Biochemist: The target is a YjgF-like protein from Dikarya.

Target sequence: MSDSKTQKDDEISTNRMPIQHYQTSNPYESEFGYSRAIRKGPYIFVSGTTSIEPSTGVLLHPTSAYLQSIQIFEEIIRAITALGGSKDDVVRLKLFVRDDEDGSDVGRAMKEVFGSVRPAATMILGVKFVNPDMRVEIEADAVMG

Starting minibinder: MDVEEALKTIEGVKKLRKYISKELDEIALELIAYVEKNFGGEEKAKGKEAVAKVFISLQEEVARASVEREKELEAQ

In silico complex, binder last:
């Protein structure tokens, strides 16, 4: 009886799913204490991602919101994959765009990458970024299973 | 831009990197536009993906080289 209860208590303890963290070399992660993405159970949340190359901290594609978006989506998918999910698990995208003129290019990139997945999506225009070359920032939520 | 002079300071290296990154973006977008105009269906999608992947890789190499040079200058 006590062994059964001890095993049951251990099982109850292990039913609380831990948070798995995915980090990159992006310097903001350590500076501000956040993860590139996290997973708790079937839920994966990817932090707002820009076209910063993680190992160098350099912002890529300074002239193109479309190219920034393509790279951002590759990084988001990489983070989800590292946590055991896939592109098909993406259920929500939030897209923050600096210039109104860039909205259609960002939307086109989203359709090209996620058109077969069709996640819920919100695009907000007129956002100001600290780096003047940043044109797009995107966060994503995924649900496995 | 005088490349030899730019490579002598951290600020010059960063300006050179940004210049090169802008030129790479312009070339990538021209090639993507060419693919959009001249191909359809699966070939169009594959062509755009190939261009994007090549130029993401090129941008990463330029960034890496720039940071390495900045570190060399910081060590002086």
């Amino acid at each position: 009886m006590s062994d059964s209860k001890t095993q049951k208590d251990d099982e109850i303890s292990t039913n609380r799913m831990p948070i798995q963290h995915y980090q990159t070399s992006n310097p903001y992660e350590s500076e501000f204490g956040y993860s590139r993405a996290i997973r708790k159970g079937p839920y994966i949340f990817v932090s707002g991602t820009t076209s910063i190359e993680p190992s160098t901290g350099v912002l890529l594609h300074p002239t193109s919101a479309y190219l920034q978006s393509i790279q951002i989506f590759e990084e988001i998918i990489r983070a989800i994959t590292a946590l055991g999910g896939s592109k098909d698990d993406v259920v929500r995208l939030k897209l923050f765009v600096r210039d109104d003129e860039d909205g259609s290019d960002v939307g086109r990139a989203m359709k090209e990458v996620f058109g077969s997945v069709r996640p819920a999506a919100t695009m907000i225009l007129g956002v100001k970024f600290v780096n003047p070359d940043m044109r797009v920032e995107i966060e994503a939520d995924a649900v496995m299973g | 831009m005088d490349v030899e002079e730019a490579l002598k300071t951290i600020e010059g290296v960063k300006k050179l990197r940004k210049y090169i990154s802008k030129e790479l973006d312009e070339i990538a977008l021209e090639l993507i536009a060419y693919v959009e105009k001249n191909f359809g269906g699966e070939e169009k999608a594959k062509g755009k993906e190939a261009v994007a992947k090549v130029f993401i890789s090129l941008q990463e190499e330029v960034a890496r080289a720039s940071v390495e040079r900045e570190k060399e200058l910081e060590a002086q």

Structural biologist: All the structures and outcomes here are computed predictions, and none has been tested experimentally.

Biochemist: The first round is A63E. In the binder's third helix, Ala63 rests against the target's Thr56 and Val58. What does glutamate do there?

Structural biologist: It is predicted to destabilize the complex severely. No reliable bound arrangement emerges, so there are no new contacts to describe. A longer, charged side chain probably fits poorly where a methyl group meets this target loop.

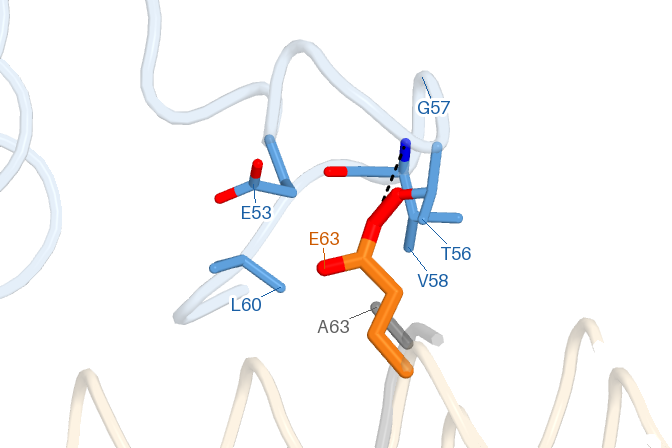
A63E near the target's Glu53, Thr56, Val58 and Leu60, with the old side chain gray, the new one orange and target residues blue. Dashes in these pictures mark polar contacts in a single prediction; the text follows the consensus of the predictions, so the two can differ.

Biochemist: How about A63F, giving that same alanine an aromatic ring?

Structural biologist: This variant is expected to be a far weaker binder than the starting design, and its placement is uncertain. Phenylalanine is uncharged, which suggests that bulk is itself a problem beside the target's Thr56 and Val58.

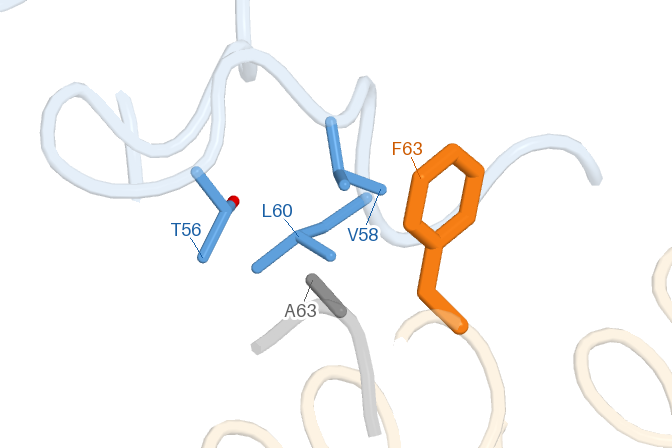
A63F beside the target's Thr56, Val58 and Leu60.

Biochemist: Next is D25E, in the binder's second helix. What does Asp25 touch, and how does the edit fare?

Structural biologist: Asp25 hydrogen-bonds to the target's His61 and Thr63, including the Thr63 backbone, and lies against His61 and Leu67. The predicted effect is strongly negative. Glutamate keeps the bonds to Thr63 but loses the one to His61. Binder residues Lys18, Ser21 and Lys22 also lose their contacts, although Ile32 now meets the target's Tyr66. The extra methylene may push the helix out of position.

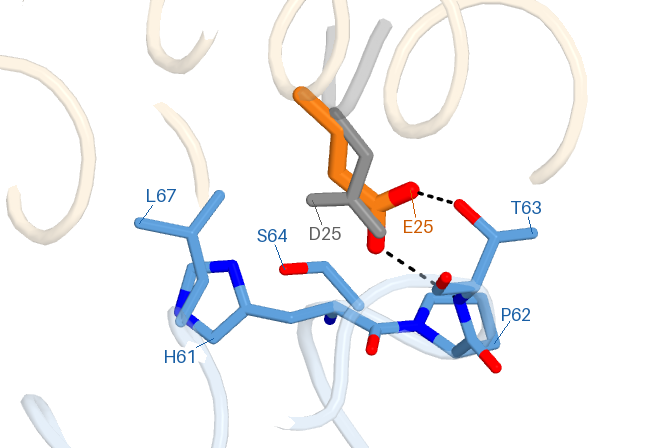
D25E with the target's His61, Thr63 and Leu67.

Biochemist: Further along that helix, the binder's Ile32 only grazes the target's Tyr66 and Leu67. What happens with I32T?

Structural biologist: It is predicted to bind worse. Threonine brushes only Tyr66, and the salt bridge from the binder's Glu36 to the target's Arg108 disappears. Isoleucine may help seat this stretch of helix, though such faint contacts explain little.

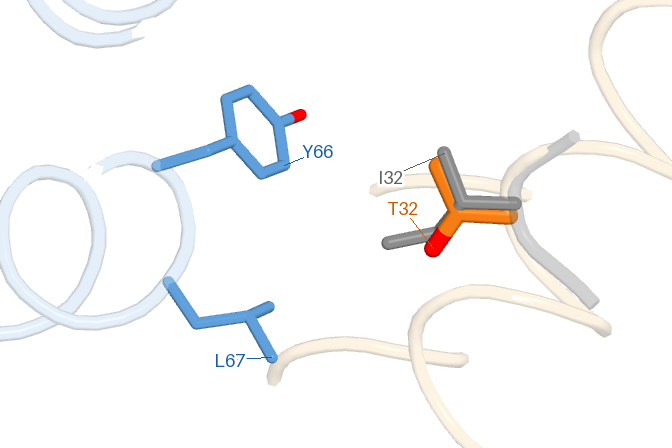
I32T near the target's Tyr66 and Leu67.

Biochemist: D25W puts tryptophan where the binder's aspartate bonds to the target's His61 and Thr63. What follows?

Structural biologist: The edit is predicted to diminish binding greatly, leaving no dependable docking geometry. An indole cannot accept hydrogen bonds as a carboxylate does, and it probably crowds the loop.

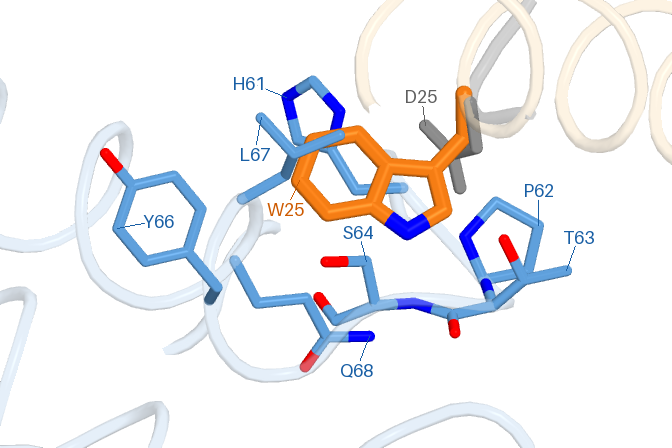
D25W overlaid on the earlier design's pose, near the target's His61, Thr63, Tyr66 and Leu67.

Biochemist: In the binder's third helix, Val67 leans on the target's Thr56. How does V67E compare?

Structural biologist: Its predicted effect is negative. Glutamate still touches Thr56, so the contacts offer no clear cause. One possibility is the cost of partly shielding a charge from water.

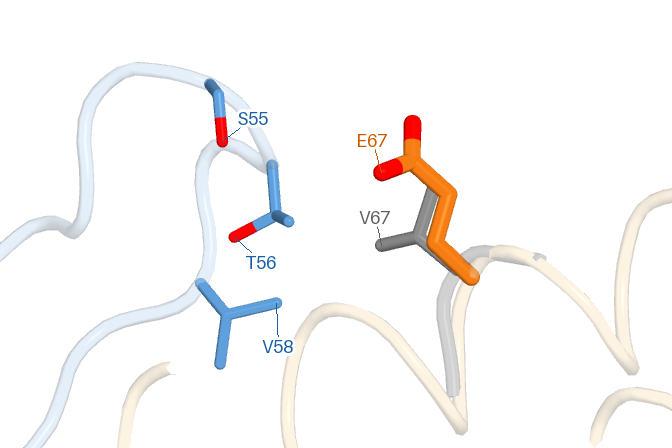
V67E beside the target's Ser55, Thr56 and Val58.

Biochemist: A63L returns to the binder alanine facing the target's Thr56 and Val58. What does leucine do?

Structural biologist: It is expected to make a weaker binder. Leucine keeps those partners and reaches the target's Glu53, but the binder's Ser21 leaves the target's Pro62, and Asp25 loses its hydrogen bonds to the target's Thr63. Added bulk may wedge the chains apart, which would also fit the glutamate and phenylalanine results.

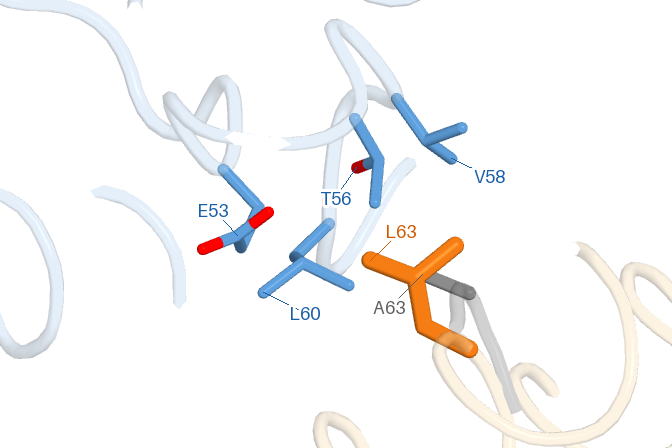
A63L among the target's Glu53, Thr56, Val58 and Leu60.

Biochemist: With D25Q, an amide replaces the binder carboxylate that bonds to the target's His61 and Thr63. What is the result?

Structural biologist: The variant is predicted to bind far worse, and it cannot be placed with confidence. Glutamine can form hydrogen bonds, but it is longer and neutral. Taken with glutamate, this suggests that aspartate's short reach matters.

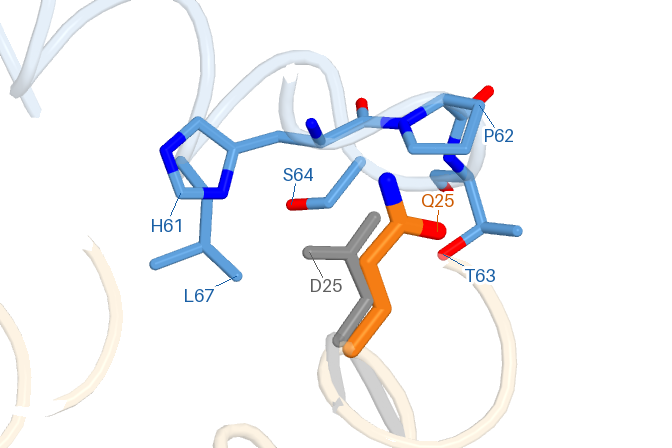
D25Q overlaid on the earlier design's pose, with the target's His61, Thr63 and Leu67.

Biochemist: And D25Y, with tyrosine replacing that same hydrogen-bonding aspartate?

Structural biologist: A large destabilization of the complex is predicted, with no well-defined binding mode. Tyrosine's hydroxyl sits beyond a rigid ring, probably too far out to reproduce the original bonds.

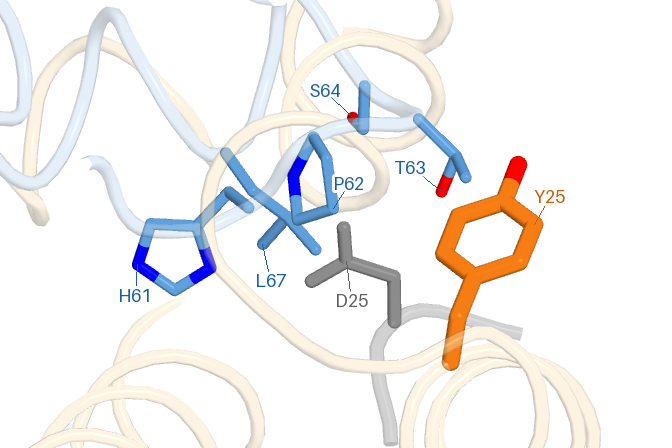
D25Y overlaid on the earlier design's pose, beside the target's His61, Thr63 and Leu67.

Biochemist: Lys18, in the binder's second helix, forms a salt bridge with the target's Asp133. What comes of K18N?

Structural biologist: It is predicted to diminish binding. Asparagine finds no lasting partner. The binder's Glu60 gains a hydrogen bond to the target's Gln71, but binder residues Ser21 and Asp25 lose their respective holds on the target's Pro62 and Thr63 backbone. Asparagine seems too short to secure this end of the helix.

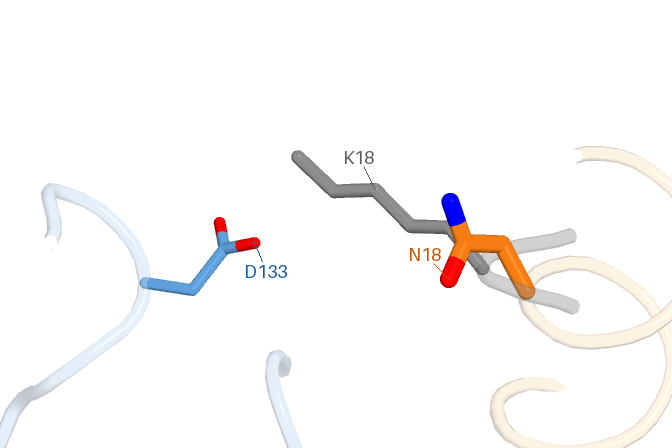
K18N with the target's Asp133.

Biochemist: One helical turn along, the binder's Ser21 touches the target's Pro62. What about S21W?

Structural biologist: The predicted effect is sharply negative. The resulting pose is too uncertain to interpret, but tryptophan's fused rings may exceed the available room.

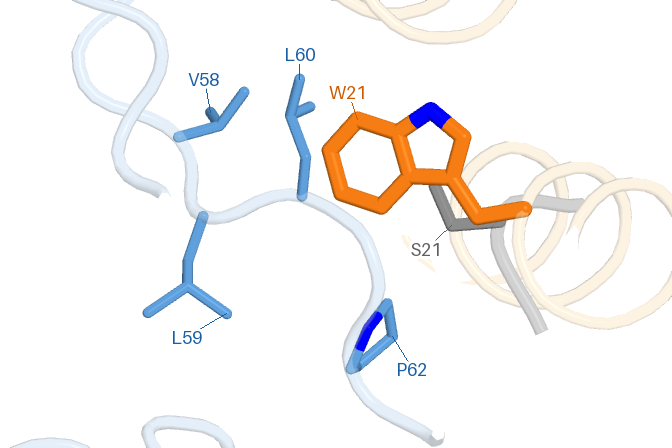
S21W near the target's Val58, Leu59, Leu60 and Pro62.

Biochemist: K18F exchanges the binder lysine paired with the target's Asp133 for phenylalanine. How does that compare with the starting design?

Structural biologist: It is predicted to bind better, and the K18F design becomes the incumbent. The salt bridge is gone, but the ring lies against the target's Pro62 and Asp133. Aromatic faces pair well with proline rings, so this packing plausibly outweighs an exposed charge pair.

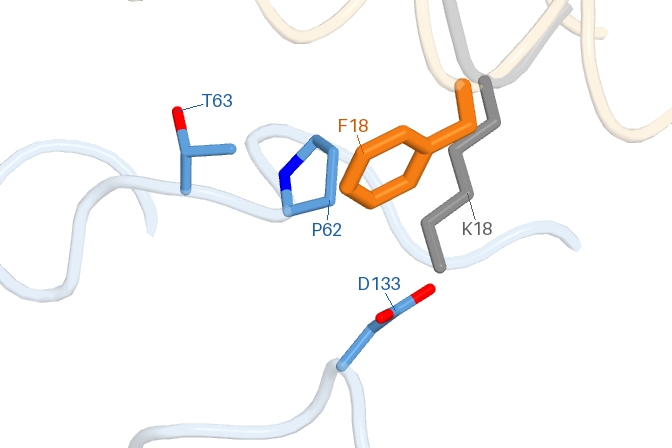
K18F beside the target's Pro62, Thr63 and Asp133.

Biochemist: On that background comes E36S. The binder's Glu36, in the second helix, pairs with the target's Arg108 but also sits near its negatively charged Glu112. Which way does this round go?

Structural biologist: The variant is expected to be a much weaker binder than the incumbent. Serine makes no persistent contact. Further away, the binder's Phe18, Ser21 and Asp25 let go of the target's Asp133, Pro62 and Thr63 backbone, respectively. Glutamate may help orient the whole helix.

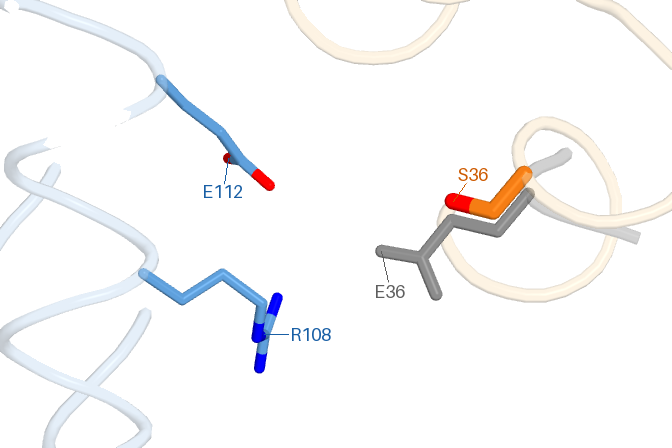
E36S with the target's Arg108 and Glu112.

Biochemist: E36M replaces the same salt-bridging glutamate with a long, neutral side chain. What is predicted?

Structural biologist: It is predicted to destabilize the complex greatly. Methionine does not hold on to the target, and the same distant contacts vanish, although the binder's Arg64 picks up the target's Thr56. Since both neutral replacements suffer, charge seems more important here than length.

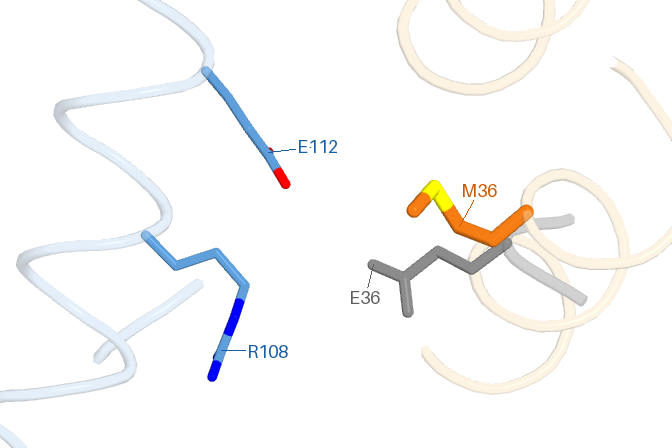
E36M with the target's Arg108 and Glu112.

Biochemist: F18S puts serine in place of the binder ring lying on the target's Pro62 and Asp133. How does it fare?

Structural biologist: Binding is predicted to diminish steeply. Serine has no stable partner, the binder's Ser21 leaves Pro62, and Asp25 loses its bonds to the target's Thr63. New contacts from the binder's Ile56 and Glu60 to the target's Ile70 and Gln71 do not compensate. As with asparagine, a short polar group apparently cannot span the gap.

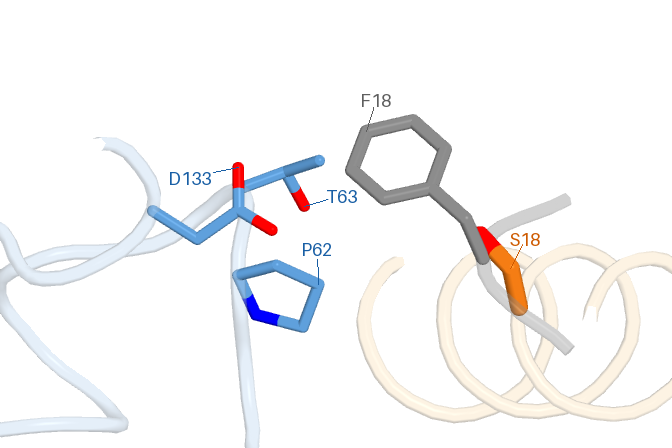
F18S near the target's Pro62, Thr63 and Asp133.

Biochemist: D25Y now appears with Phe18 present, again replacing the binder aspartate bonded to the target's His61 and Thr63. What happens in this setting?

Structural biologist: It is predicted to bind far worse than the incumbent, once more without a trustworthy pose. The preference for aspartate appears to hold with either lysine or phenylalanine at binder position 18.

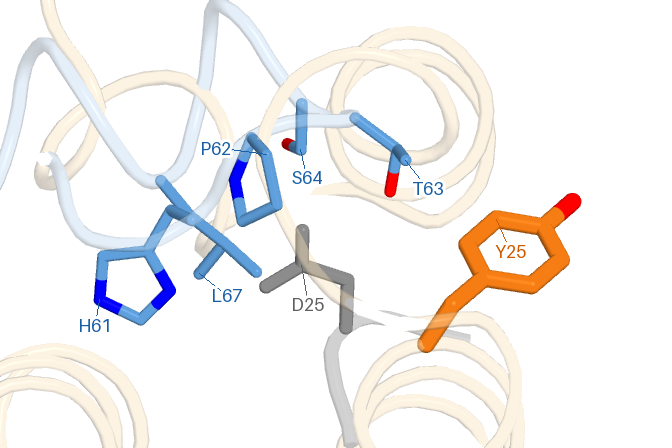
D25Y overlaid on the earlier design's pose, near the target's His61, Pro62, Thr63 and Leu67.

Biochemist: S21F changes the binder serine that touches the target's Pro62. What does phenylalanine do here?

Structural biologist: It is predicted to boost binding, making K18F/S21F the incumbent. Phe21 spreads across the target's Val58, Leu60 and Pro62, while the binder's Gln59 gains hydrogen bonds to the target's His61, including its backbone. A single ring probably covers this nonpolar patch better than serine while fitting where tryptophan does not.

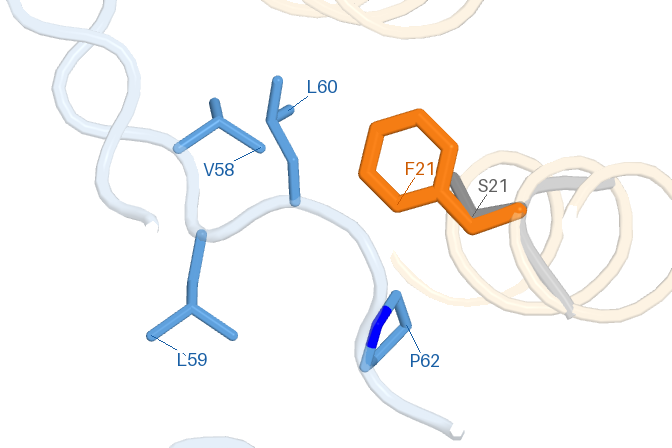
S21F beside the target's Val58, Leu59, Leu60 and Pro62.

Biochemist: Glu72, in the binder's third helix, has no sustained contact with the target. What does E72A do?

Structural biologist: Predicted binding is essentially unchanged, so the incumbent stays. Alanine does not engage the target either, presumably because the position lies outside the interface.

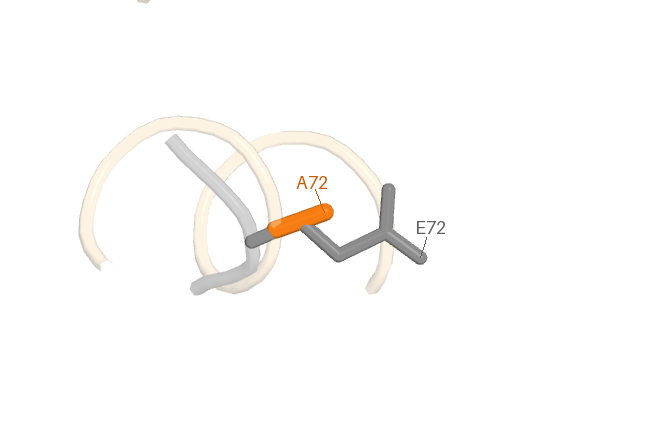
E72A, with no target residue close enough to draw.

Biochemist: Which design comes out best overall?

Structural biologist: The one carrying K18F/S21F. It is expected to be a far stronger binder than the starting design, and its interface is modelled with confidence.

Final sequence: MDVEEALKTIEGVKKLRFYIFKELDEIALELIAYVEKNFGGEEKAKGKEAVAKVFISLQEEVARASVEREKELEAQ

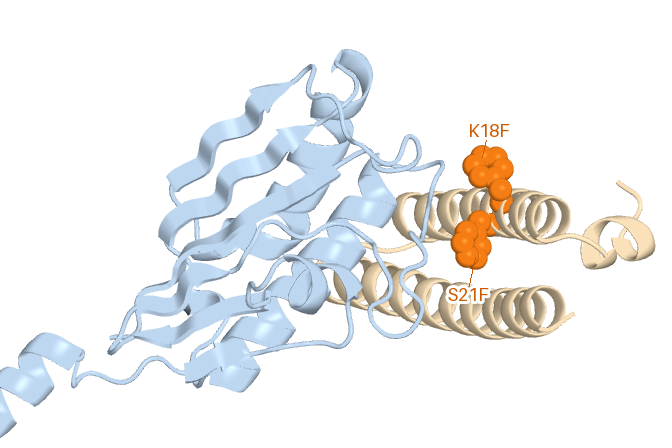
The whole final complex, with the target pale blue, the binder pale orange and the K18F/S21F side chains as orange spheres.

Biochemist: So what does this target want from a binder?

Structural biologist: The predictions favor a close fit around the target loop running from Thr56 to Thr63. Phenylalanines at binder positions 18 and 21 both meet the target's Pro62, with the first extending to Thr63 and Asp133 and the second to Val58 and Leu60. The binder's Asp25 supplies hydrogen bonds to the target's His61 and Thr63, and every replacement tried there, even glutamate, is predicted to bind far worse. The binder's Gln59 adds its own bonds to His61.

In the third helix, the predictions favor a small Ala63 and a nonpolar Val67 against the target's Thr56. In the second, they favor keeping Ile32 and Glu36. The reason for Glu36 is less certain, because its salt bridge to the target's Arg108 is absent from the final model.

They disfavor bulk at binder position 63, glutamate at 67, tryptophan at 21, short polar residues at 18, threonine at 32 and loss of the acid at 36. Aromatic rings are predicted to help where they fit onto the loop's nonpolar surface and leave the hydrogen bonds of Asp25 intact.